The target is mouse isochorismatase domain-containing protein 2B.

Target sequence: MGAAKASLGRIFPESSILFLCDMQEKLRDRILYFPQIVSKAARMLKVAQMLEIPVLLTEHYPQGLGPTVPELGAQGLRTMSKTSFSMVPPLQQELDKLPQLQSVLLCGIETQGCILHTALDLLDRGLQVHVAVDACSSQSEMNRLVALARMQQSGVFLSTSEVLILQLVKDAAHPQFKEIQKILKEPVTDIGLLGFFQGKKNSLLPNSRT

Starting binder: SDFDDLMEAVSIFARNYKRRAAERGSGDSEETERYVADYMRKAREIIAQMKKAKDEEEQERLEEELAAVVLRFIVSQ

Every structure and outcome described here is a computed prediction, and none has been measured in an experiment.

Our first mutant carries Arg72Glu, in the binder's third helix, where the arginine has no lasting contact with the target. Predicted affinity is about unchanged, so the starting design remains the current lead. The glutamate rests against target Leu194, and binder Glu60 forms a salt bridge with target Lys200, but added contacts evidently need not add up to a better design.

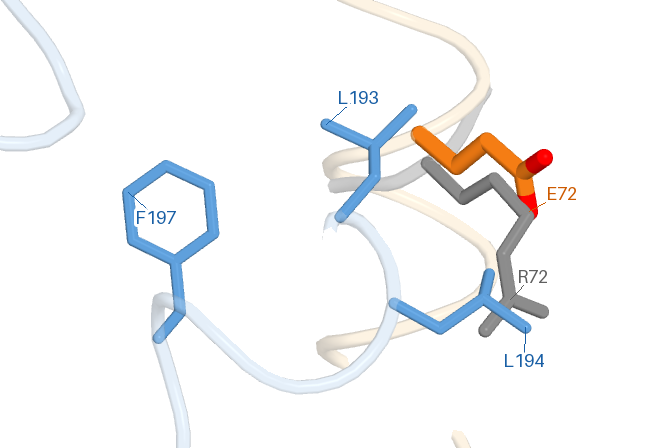
Arg72Glu, with the old side chain in gray, the new one in orange, and target Leu193, Leu194 and Phe197 in blue. Throughout, dashed lines are the polar contacts of just the one model drawn; only those that persist from model to model count as bonds in the text.

Next we combine Glu23Leu in the first helix, Gly27Gln in the following loop, Lys42Gln in the second helix and Val75Ala in the third. Of the old residues, only Val75 reaches the target, grazing Thr160. The result is a slight predicted gain, and this becomes the current lead. The binder repositions, with Leu23 against target Ala6, Arg20 against target Phe157, and Ala75 brushing target Thr160, Phe196 and Phe197. The nonpolar leucine plausibly suits its alanine partner, though we cannot credit any substitution individually.

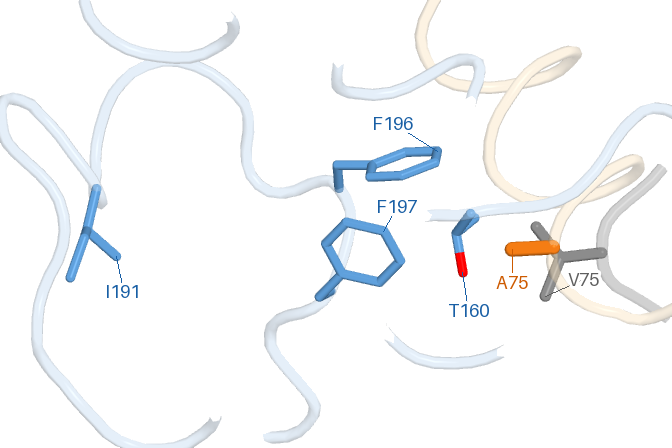
Val75Ala beside target Thr160, Ile191, Phe196 and Phe197.

Asp38Glu lengthens a second-helix side chain that has no regular partner on the target. The predicted effect is slightly positive, and we keep it. The binder shifts, but the glutamate finds no partner either, so the contacts leave this result unexplained.

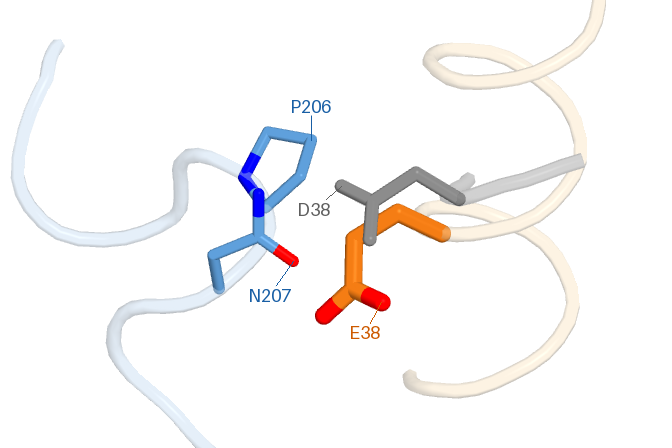
Asp38Glu with target Pro206 and Asn207.

Now take Asn16Gly, which removes a first-helix side chain lying against target Gln152. This mutant is predicted to bind more weakly, and the asparagine stays. Glycine only skims Gln152, and as the binder moves, its Leu6 loses target Leu145 while its second helix meets target Leu204 and Leu205. The cost may come from lost packing or from glycine's tendency to loosen a helix, at least in this sequence background.

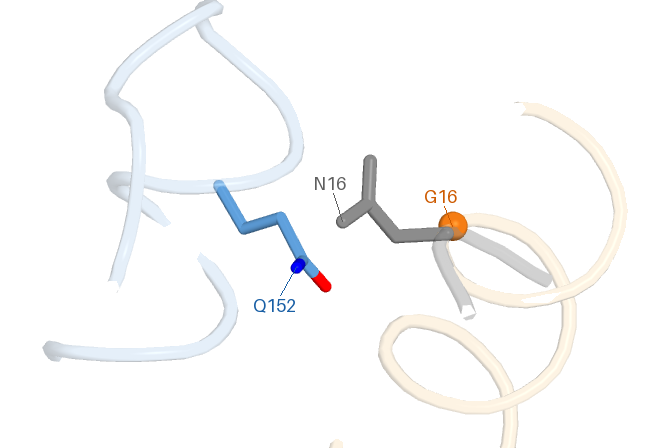
Asn16Gly next to target Gln152.

Another mutant joins Asn16Gly to Asp5Leu and Lys18Arg in the first helix and Lys51Asp in the second. Beforehand, Asn16 meets target Gln152, Asp5 grazes target Val146, and neither lysine engages the target. Predicted affinity falls steeply, and we keep none of these. Leu5 still only grazes Val146, Gly16 hardly reaches Gln152, and binder Phe13 and Leu71 lose target Gln152 and Val133, respectively. The glycine probably contributes, but alone it was less damaging.

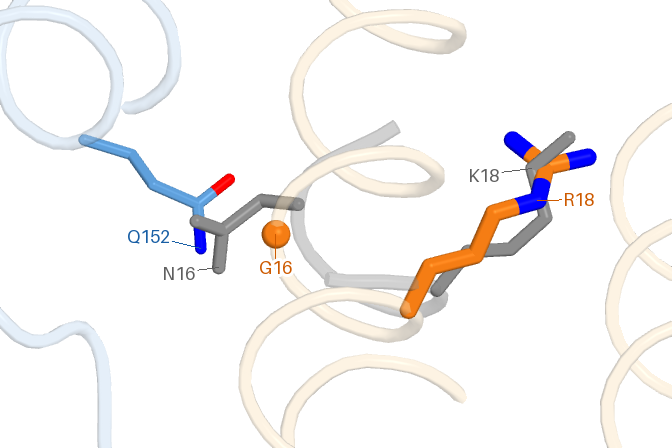
Asn16Gly and Lys18Arg, shown with target Gln152.

What about Val70Trp with Gln77Phe? Val70, in the third helix, sits against target Leu145, while Gln77 at the binder's tip lightly contacts target Gln152. We get a large predicted loss, and the current lead stands. The binder cannot be placed reliably, so there are no new contacts to read. Tryptophan may be too bulky for the valine's space, although the phenylalanine could also be responsible.

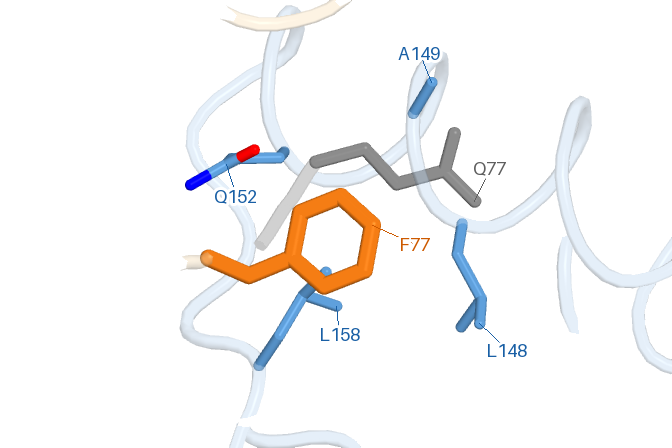
Gln77Phe, with the old binder laid onto the new pose, near target Leu148, Ala149, Gln152 and Leu158.

We turn to Arg20Gln in the first helix, Arg34Ala in the second, and Arg72Glu and Ser76Ala in the third. Arg20 leans on target Phe157, while Arg72 touches target Phe196 and Leu204 and hydrogen-bonds to the Phe196 backbone. The other two have no stable contacts. Together they are predicted to be slightly helpful, and all are carried forward.

Glu72 now bonds to the backbone of target Asn202 and stays against Leu204. Gln20 brushes target Ser7, Leu8 and Phe157, and binder Ile74 gains target Ser159. Since Arg72Glu alone made little difference earlier, the benefit may depend on its companions or on the changed background.

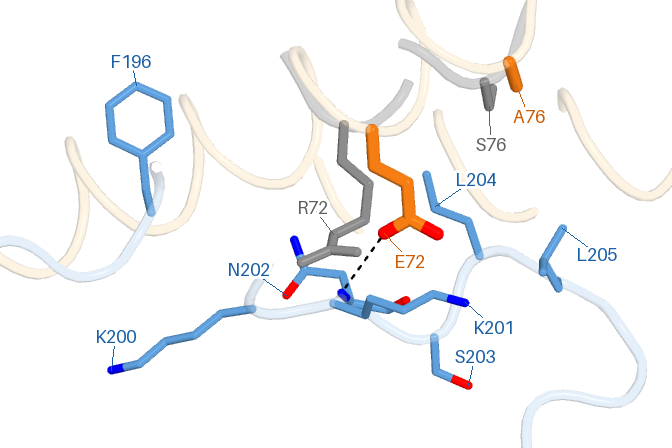
Arg72Glu and Ser76Ala, with target residues including Phe196, Asn202 and Leu204.

Ala9Val and Arg19Ile both put branched side chains into the first helix. Ala9 is just within reach of target Leu145, Val146 and Ala149, whereas Arg19 has no consistent partner. The predicted effect is strongly negative, so we discard the pair. No trustworthy arrangement of the complex emerges. Perhaps valine crowds the target helix, or these two beta-branched residues destabilize the binder's own.

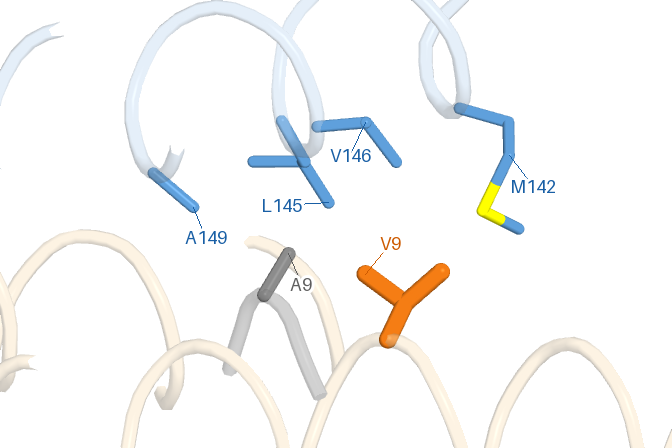
Ala9Val facing target Met142, Leu145, Val146 and Ala149.

Ser26Asp adds a negative charge to the loop after the first helix, where the serine does not engage the target. It is predicted to be harmless but no real help, and we retain serine. The aspartate also stays free of the target, and contacts gained and lost elsewhere as the binder moves may roughly cancel.

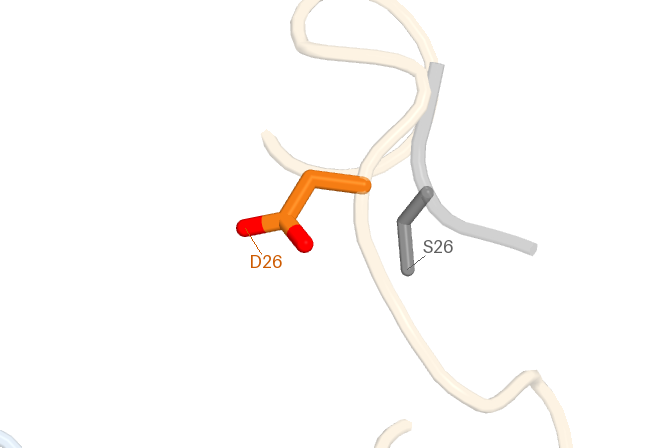
Ser26Asp, with no target residue near enough to draw.

Consider Val69Trp, at a third-helix position touching target Asn202. This mutant is predicted to bind much more weakly and is set aside. Tryptophan reaches target Phe197, Asn202 and Leu205, but the binder shifts and its Ile74 leaves target Val133 and Ser159. The large ring seems to win local contacts at the expense of the fit elsewhere.

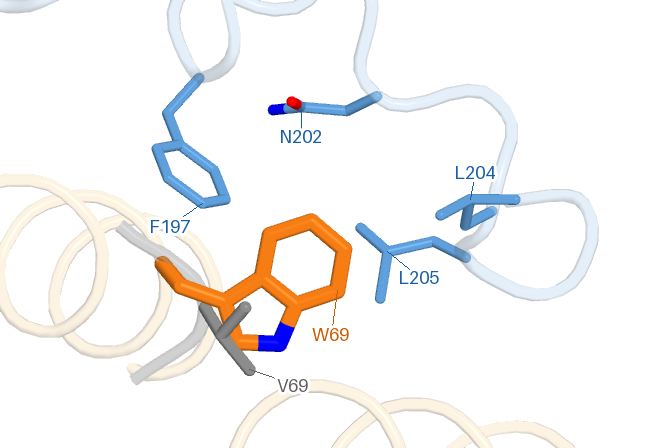
Val69Trp among target Phe197, Asn202, Leu204 and Leu205.

With Asn16Phe, an aromatic ring replaces the small amide resting on target Gln152. The predicted loss is large, so the current lead holds. Phenylalanine contacts both Gln152 and Gln153, yet binder Leu6 loses target Leu145 and binder Phe13 loses target Leu158. The extra bulk probably displaces the first helix from those hydrophobic partners.

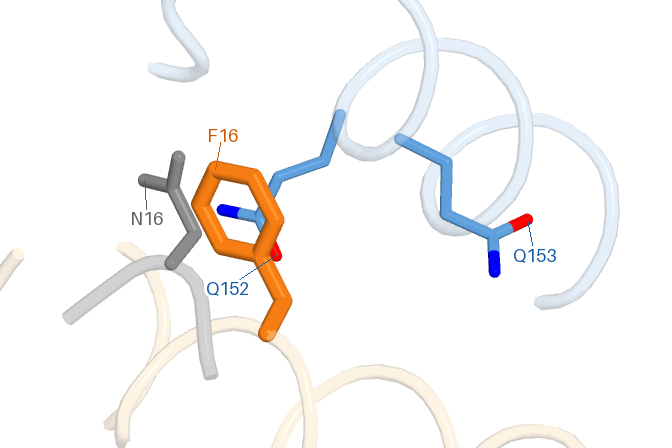
Asn16Phe alongside target Gln152 and Gln153.

Now we pair Ser11Glu in the first helix with Phe73Leu in the third. The serine has no persistent target contact, and the phenylalanine only skims target Leu204. Predicted affinity rises clearly, making this the current lead. Neither new side chain holds on to the target, but binder Gln77 gains a hydrogen bond to the backbone of target Leu158. The benefit may be indirect, since both new residues favor helices and the smaller leucine could let the binder's end settle.

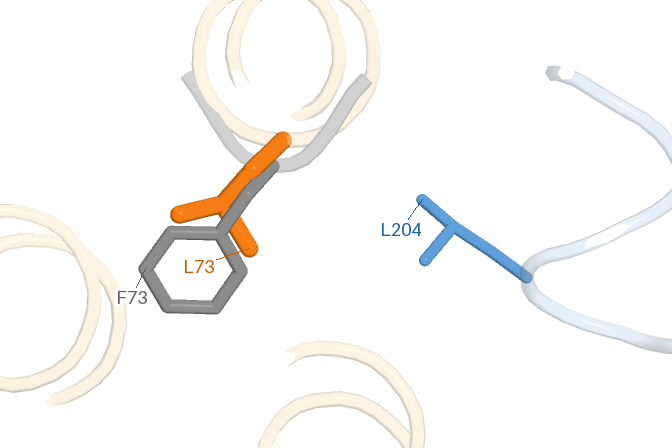
Phe73Leu with target Leu204.

The next mutant has Phe3Pro, Asn16Gly and Leu23Glu in the first helix, plus Ala68Val in the third. The old residues contact target Met142, Gln152, Leu8 and Phe196, respectively. This set is predicted to be very harmful, and we drop it. The binder's placement becomes uncertain, so we can only reason from chemistry: proline removes an aromatic partner for methionine, glutamate puts charge beside leucine, and valine may crowd Phe196.

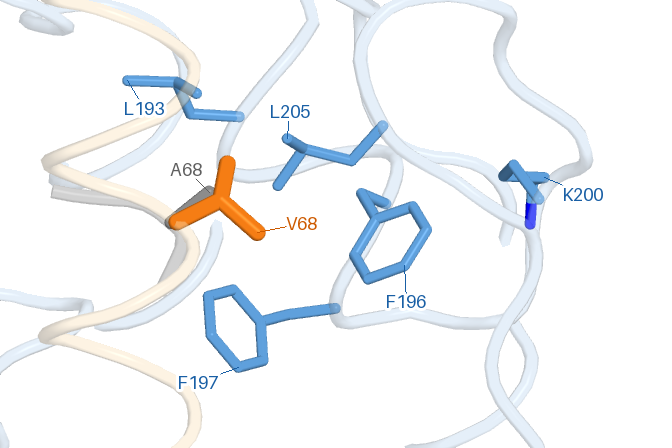
Ala68Val with target Leu193, Phe196, Phe197, Lys200 and Leu205.

We then try Asn16Gly alone on the current lead, where the asparagine still lies against target Gln152. The mutant is predicted to bind slightly more tightly, and we adopt it. Glycine again only skims Gln152, but now binder Phe13 gains target Leu145 and binder Arg24 gains target Leu8. The same substitution was unfavorable earlier, which suggests that the intervening changes let the helix seat differently once this side chain is gone.

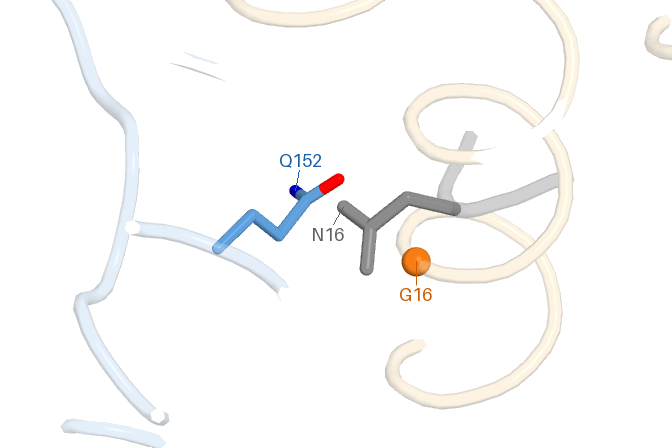
Asn16Gly and target Gln152.

Take Asp5Leu in the first helix with Glu64Arg in the third. Asp5 grazes target Val146, and Glu64 rests on target Tyr33. The predicted effect is about neutral, and neither is kept. Leu5 has no stable target contact, while Arg64 retains Tyr33 and adds target Phe196. Binder Asp2 and Arg24 lose target Met142 and Leu8, possibly offsetting the additions.

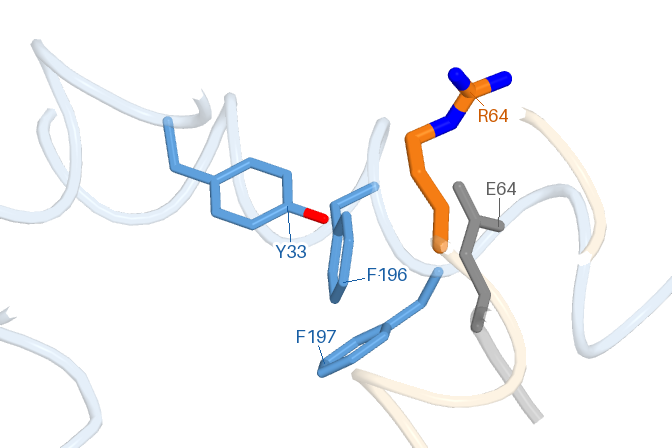
Glu64Arg near target Tyr33, Phe196 and Phe197.

The best design therefore carries Ser11Glu, Asn16Gly, Arg20Gln, Glu23Leu, Gly27Gln, Arg34Ala, Asp38Glu, Lys42Gln, Arg72Glu, Phe73Leu, Val75Ala and Ser76Ala. Mostly modest steps add up to a large predicted gain over the start, with a confidently modelled interface.

Its sequence is: SDFDDLMEAVEIFARGYKRQAALRGSQDSEETEAYVAEYMRQAREIIAQMKKAKDEEEQERLEEELAAVVLELIAAQ

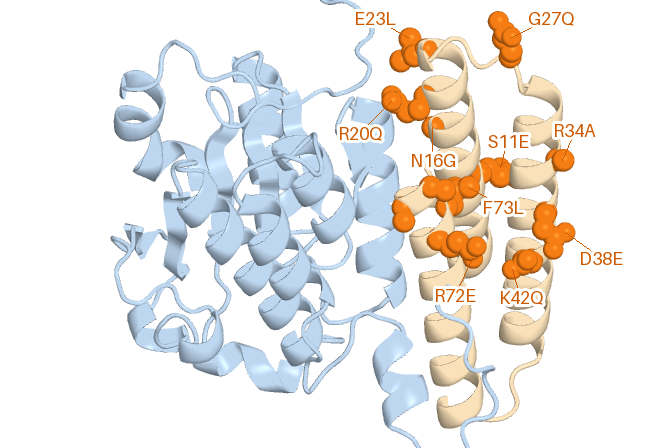
The whole final complex, with the target pale blue, the binder pale orange, and side chains that differ from the start as orange spheres.

So what does this target want? The predictions favor a hydrophobic face built from the binder's first and third helices. Binder Leu6, Phe13, Leu66 and Val70 gather around target Leu145, with Leu6 also covering Met142. Binder Ile12 and Phe13 meet target Ala149, and Phe13 and Ile74 reach target Leu158. These positions mostly went unvaried, so their importance is inferred from the modelled structure.

Around that core, the favored design places nonpolar Leu23 by target Ala6, lays the long polar side chains of Gln20, Arg24, Glu63 and Glu64 against target Phe157, Leu8, Glu141 and Tyr33, and uses Gln77 to hydrogen-bond to the Leu158 backbone. Binder position 16 does best small, with the choice of asparagine or glycine depending on the surrounding sequence.

The predictions argue against phenylalanine at binder position 16 and tryptophan at 69. Less certainly, because the substitutions came in groups, they discourage extra bulk at 9, 68, 70 and 77, proline at 3 and negative charge at 23. Overall, they favor preserving the central hydrophobic fit and adjusting its surroundings over enlarging side chains to reach more of the target.